Engineer: A lone tyrosine, set beside a proline in a loop, stands out in this arginine-rich site. The target is a histone acetyltransferase Rv0428c-like SH3 domain-containing protein from Actinomycetes.

Target sequence: MAADARTGGPYAREAGPGDSGVRVTLRYRLPDGRATDVLGVLESWADGSVVVRRRDDTCVTVDEPTVLAVRRIPPPPVRR

Starting minibinder, 88 residues: SPELEKRIREYAEDLVYLVRNAVEWGKPVDINFRSPNGEPRELRIELLPGKRVRVTLIRKSTGRKWVFTVPEENIEELEEKFEEVLRQ

Folding the sequences together gives this model.
Amino acid sequence: MAADARTGGPYAREAGPGDSGVRVTLRYRLPDGRATDVLGVLESWADGSVVVRRRDDTCVTVDEPTVLAVRRIPPPPVRR
Amino acid sequence: SPELEKRIREYAEDLVYLVRNAVEWGKPVDINFRSPNGEPRELRIELLPGKRVRVTLIRKSTGRKWVFTVPEENIEELEEKFEEVLRQ
């Protein structure tokens, strides 16, 4: 894997097992070879699986070896 | 309702972020989600020559498509367009 000269590149891993509760975009490979993203709150990252909870409260469970990147998303702006 | 409008803005912001991620990743992405009005949707993101991105939102219940093409530096312009789509 080539090193990314910039932080947050396409292969970034900005979160891990200790980061439950952080809002992330998780990019992963589907069985057919395509890649997709899921955006939500990191629910758990343990035992070879990553679970992300979306705004509609559904969870997506992803096998860790299929993860291509994980990026942190800043919290929403403070409401006035 | 004010609550629905707030959720629509939140979802539209998320979609813009996903478009930005696809551009940074450099590959097309398809994302399924359910919008605030309950409609199941797909967001398709395609990278075009000349640093442009084409975004298709699909309302899966009807198959209706909305297609937007913008320069990569103008991705923020999609937010209002996404809000309009998500009301439908």

How do they meet?

Analyst: Every structure and binding outcome here comes from prediction, not measurement. The binder's first helix lies across the target's strands, with acidic side chains meeting target R23, R55 and R71. Its first strand runs alongside target T36 and D37. Each step is compared with the reference, the best design so far.

Engineer: What does K27E do, in the binder loop after the first helix?

Analyst: Predicted affinity increases. The lysine has no steady contact, whereas the glutamate forms a salt bridge with target R29, hydrogen-bonds to target Y11 and bonds through its backbone to target R27. Negative charge likely suits these arginines. The swap joins the reference.

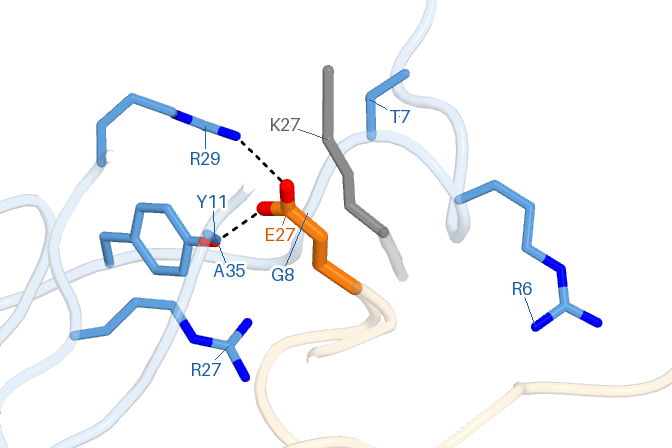
K27E near target Y11, R27 and R29, with the old side chain gray, the new one orange and target residues blue. The close-ups each come from a single predicted structure, whose polar contacts are dashed; the text follows the consensus of the predictions, so the two can differ.

Engineer: And E79Q, in the binder's second helix?

Analyst: It underperforms in silico. Neither side chain holds a steady contact, so contacts don't explain this. Losing a negative charge near a basic target may matter.

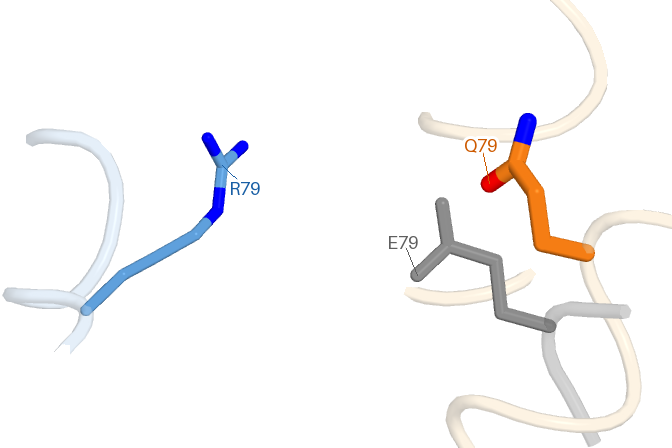
E79Q with target R79.

Engineer: What about E13W with A22Y, both in the first helix?

Analyst: The pair is predicted to be neutral. The tryptophan gains packing on target P76 and R79 and a hydrogen bond to the P77 backbone, while the tyrosine reaches target T25 and I73. However, the pose shifts, and binder N21 loses its bond to target R71. Gains and losses may cancel, and the reference stays.

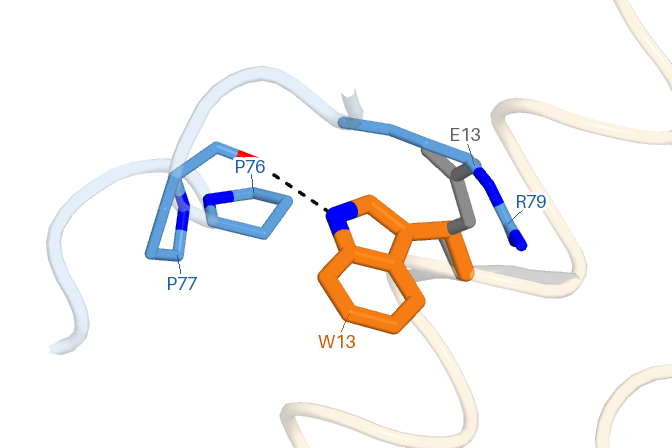
E13W by target P76, P77 and R79, with the old binder laid onto the new pose.

Engineer: How does V29Y fare in the first strand?

Analyst: It is far inferior by the score. The valine rests against target T36, but with tyrosine the complex cannot be placed reliably. A large ring may not fit where the strands meet.

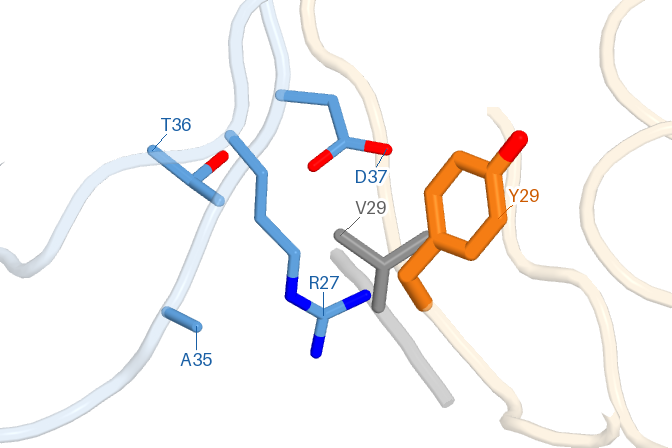
V29Y with target R27, A35, T36 and D37.

Engineer: Further along that strand, F33E?

Analyst: Predicted affinity decreases sharply. The phenylalanine only grazes target R54, and the glutamate only grazes target L39. Elsewhere, binder W25 and E27 both lose contact with target Y11. The ring may support the binder's own fold, a job a charged group would do poorly.

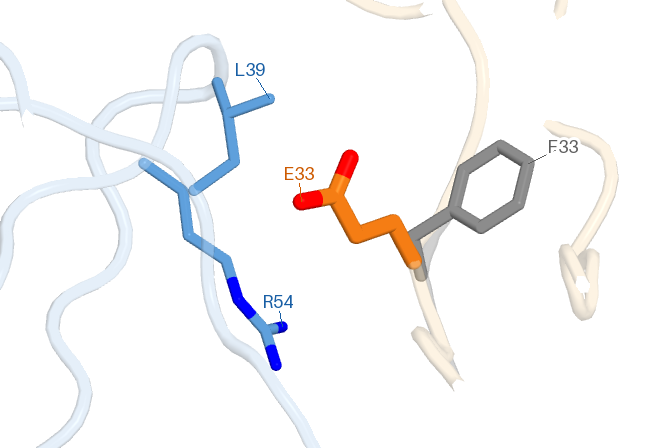
F33E with target L39 and R54.

Engineer: What happens with W25L, at the end of the first helix?

Analyst: The design performs about equally in silico. The tryptophan covers target Y11, T25, R27, A69 and R71. Leucine retains Y11, R27 and R71 and adds a backbone hydrogen bond to Y11, although binder E27 loses its own bond there. Leucine seems large enough, but the reference keeps tryptophan.

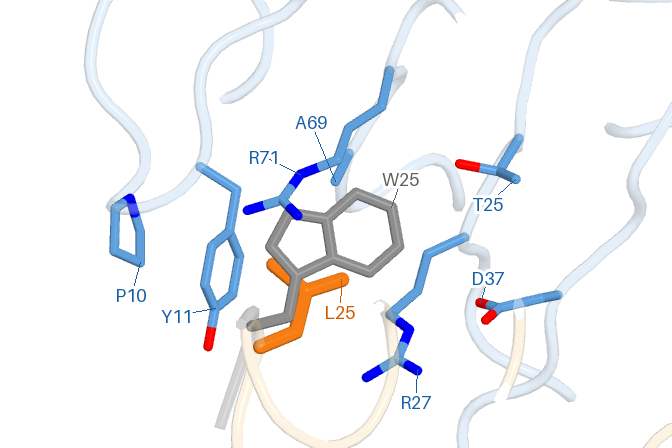
W25L among target Y11, T25, R27, A69 and R71.

Engineer: And D30N, in the first strand?

Analyst: This swap is predicted to be neutral and is not kept. The salt bridge to target R34 disappears, while the backbone hydrogen bond to target T36 survives. That suggests the charge here is dispensable.

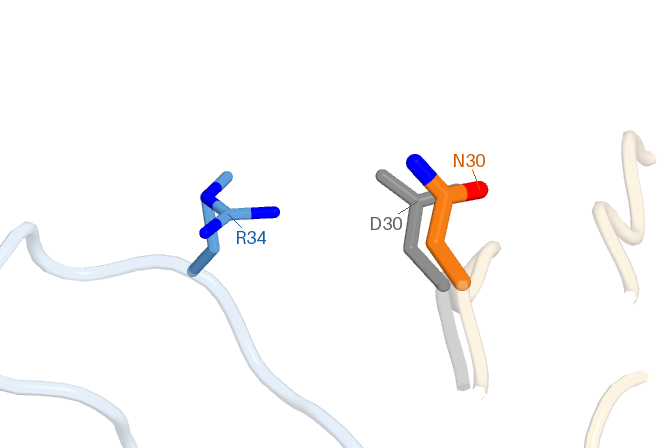
D30N with target R34.

Engineer: Back at binder position 25, what about W25V?

Analyst: It is predicted to destabilize the complex greatly. Valine packs only on target P10 and R27, and binder E27 loses its salt bridge to target R29. Unlike leucine, it is probably too short to span target Y11 and R71, and its branching suits a helix less well.

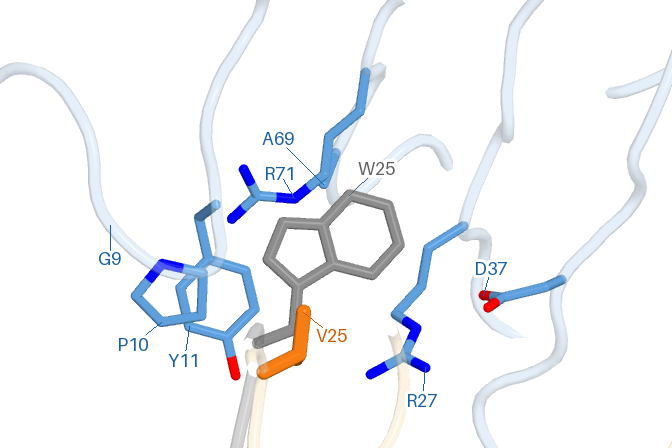
W25V with target P10, Y11, R27, A69 and R71.

Engineer: How about N21D in the first helix, with D30E?

Analyst: Together they are inferior by the score. The aspartate turns a hydrogen bond with target R71 into a salt bridge and bonds to target T25, while the glutamate preserves position 30's contacts. Yet binder W25 and E27 lose target Y11, and binder N32 loses its backbone bond to target R54. Neither swap can be blamed alone.

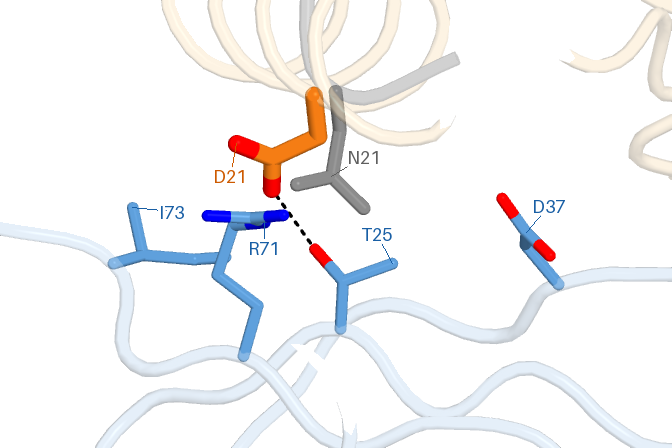
N21D with target T25, D37, R71 and I73.

Engineer: What of E13A with L47I, which lies in the second strand?

Analyst: The pair underperforms badly in silico. Binder E13 has no steady contact and L47 leans on target R6, but after the swaps no dependable pose emerges. Either the lost charge or the altered strand packing could be responsible.

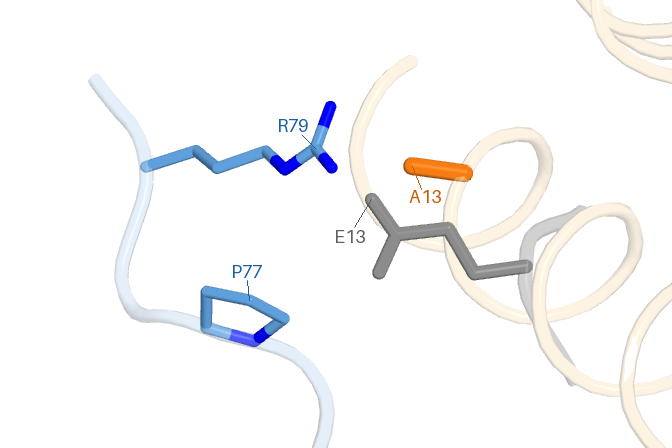
E13A with target P77 and R79.

Engineer: And R34K, in the binder's first strand?

Analyst: Predicted affinity is essentially unchanged, so the reference stands. Both side chains merely brush target D56, and trading one long positive group for another alters little.

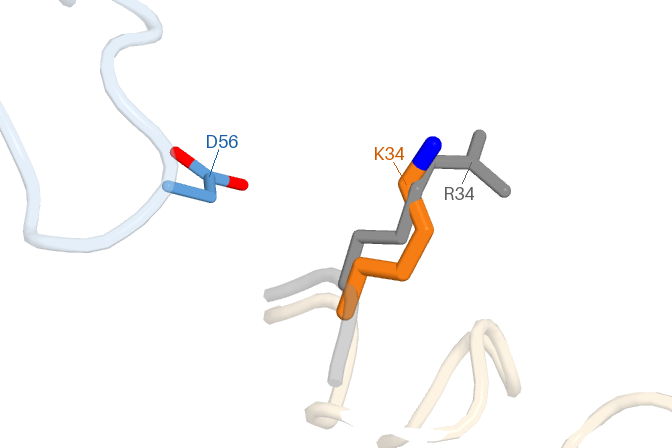
R34K with target D56.

Engineer: What if N21D is paired with E79D?

Analyst: That is predicted to be deleterious, although the new aspartates form salt bridges with target R71 and R79, respectively. Binder N32 again loses its bond to target R54. Both pairs containing N21D fall behind, which casts suspicion on it without isolating it. Nearby target D37 might repel the added charge.

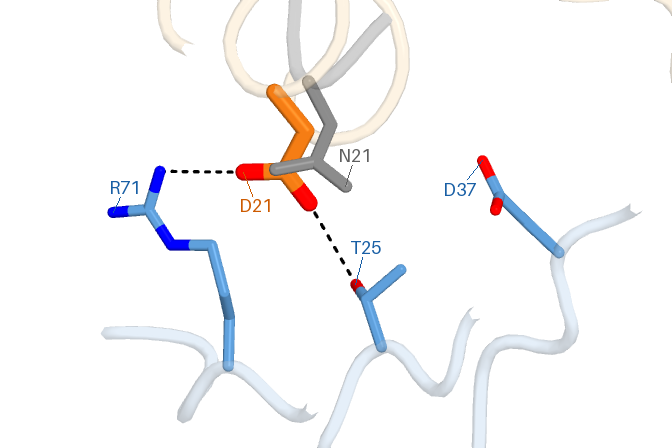
N21D with target T25, D37 and R71.

Engineer: How do R9I and E13N do, early in the first helix?

Analyst: Predicted affinity decreases a great deal. Isoleucine removes a positive charge close to target R79, and asparagine gains packing on target P76. But binder V29 and I31 lose their packing on target T36 and D37, and binder E27 switches its salt bridge from target R29 to R27. The loosened strand may outweigh any local gain.

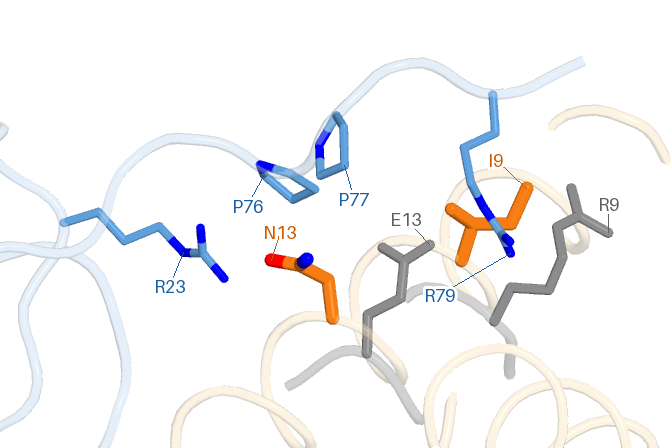
R9I and E13N with target R23, P76, P77 and R79.

Engineer: And E13D alone?

Analyst: It is inferior by the score. Where glutamate has no steady partner, aspartate just skims target P76 and P77, and binder E27 makes the same switch of arginines. Charge is conserved, so length or aspartate's weaker preference for helices may matter.

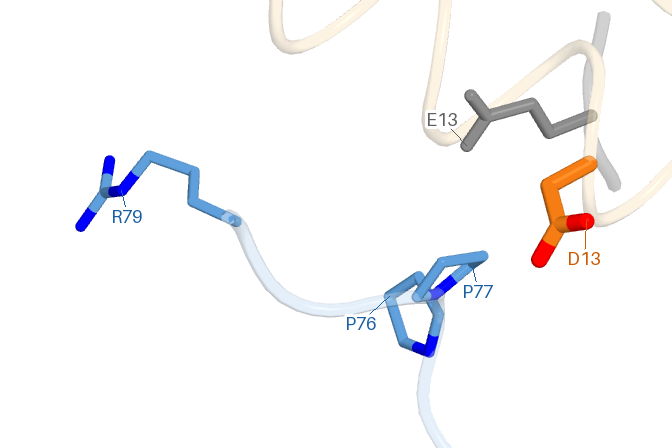
E13D with target P76, P77 and R79.

Engineer: What about E10R with Y17A, on the same helix?

Analyst: They are predicted to destabilize the complex severely, leaving no trustworthy pose. In the reference, binder E10 pairs with target R55, and Y17 lies against target R71, I73 and P74. Arginine would set like charges together and alanine removes the ring, so either could do the damage.

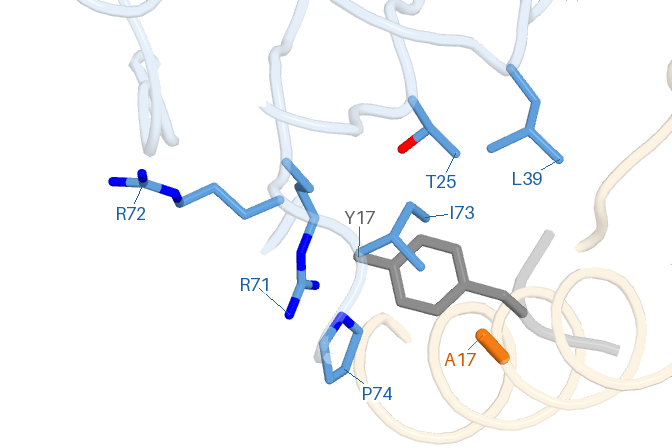
Y17A with target L39, R71, I73 and P74.

Engineer: Take L18F in the first helix, with R34P in the first strand.

Analyst: This design outperforms the reference in silico. Leucine packs only on target L39, while phenylalanine spreads over target T25, D37, V38 and L39. Proline settles against target R54 and D56, where arginine made little contact. Binder N32 loses its bond to target R54 here too, so that bond seems expendable. Broader packing plausibly helps, though the credit cannot be divided. Both swaps are carried forward.

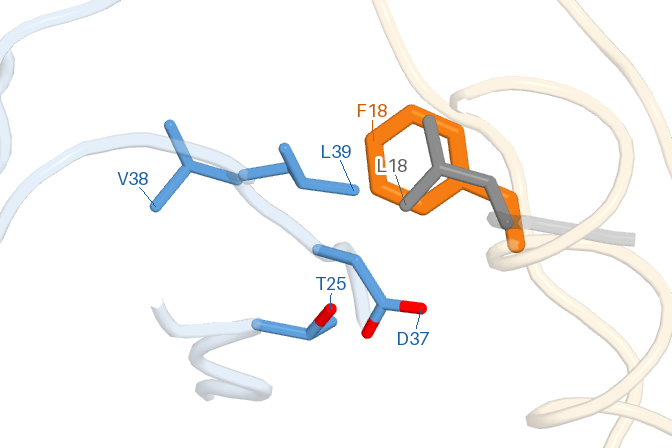
L18F against target T25, D37, V38 and L39.

Engineer: Returning to binder position 29, what does V29A do?

Analyst: It is predicted to be beneficial. Valine packs on target R27 and T36, whereas alanine sits against target A35. Binder D30 gains a backbone-to-backbone hydrogen bond with that A35, and binder E27 now packs on target Y11. A small side chain probably lets the strands draw closer, consistent with the tyrosine result. Alanine enters the reference.

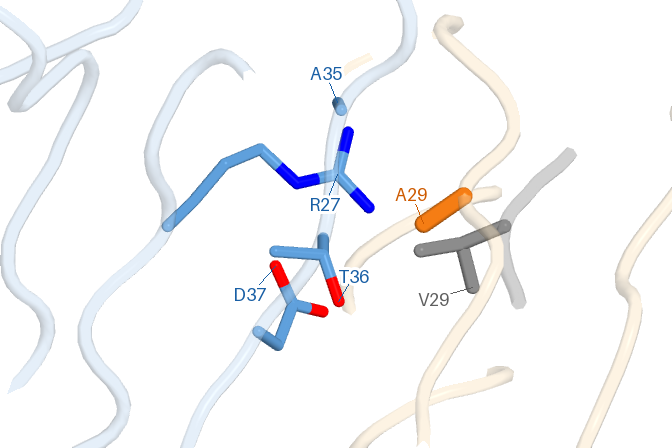
V29A with target R27, A35, T36 and D37.

Engineer: And E27F in the loop, with D30W in the strand?

Analyst: The pair is far inferior by the score. Phenylalanine packs on target R27 but gives up the links to target Y11 and R29. Tryptophan packs on target R34 but loses the salt bridge and the backbone bond to target A35, and binder A29 loses A35 too. Packing on arginines apparently cannot replace this polar network.

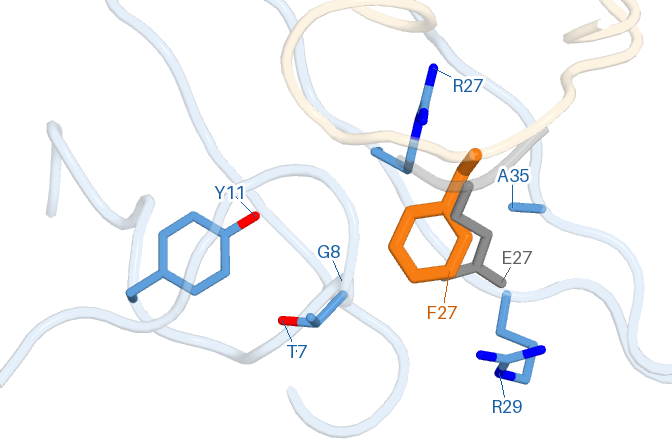
E27F with target Y11, R27, R29 and A35.

Engineer: Which design comes out best overall?

Analyst: The one carrying L18F, K27E, V29A and R34P. It is far superior to the start by the score, with a confidently predicted interface.

Final sequence: SPELEKRIREYAEDLVYFVRNAVEWGEPADINFPSPNGEPRELRIELLPGKRVRVTLIRKSTGRKWVFTVPEENIEELEEKFEEVLRQ

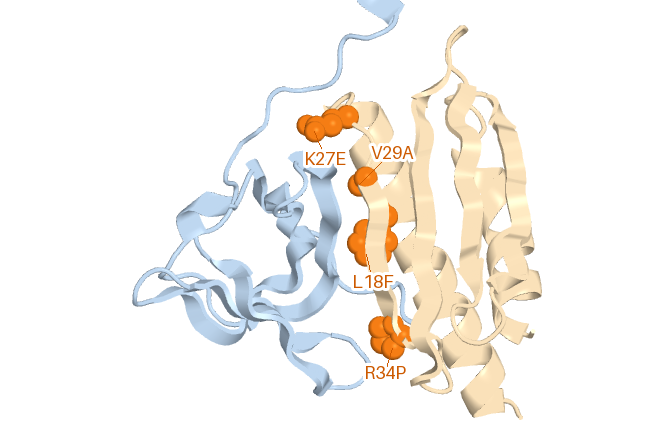
The whole final complex, with the target pale blue, the binder pale orange and side chains that differ from the start as orange spheres.

Engineer: So what does this target want from a binder?

Analyst: The predictions favor well-placed acids around a hydrophobic center. Binder E27 engages target Y11 and R29, while binder E10, D14 and E24 meet target R55, R23 and R71. Between them, binder Y17 and F18 cover target L39 and its neighbors, and N21 supplies neutral hydrogen bonds. Binder position 25 needs a large hydrophobe, tryptophan or leucine. Along the strand, alanine at binder 29 accompanies backbone pairing, position 30 accepts aspartate or asparagine, and proline at 34 is favored together with F18.

The predictions disfavor a bulky ring at binder 29, valine at 25, and aromatics at both 27 and 30. They also caution against assuming that extra salt bridges help, as both N21D pairs show, or that residues with little contact are free to change: glutamate at 33, aspartate at 13 and glutamine at 79 all lower predicted affinity.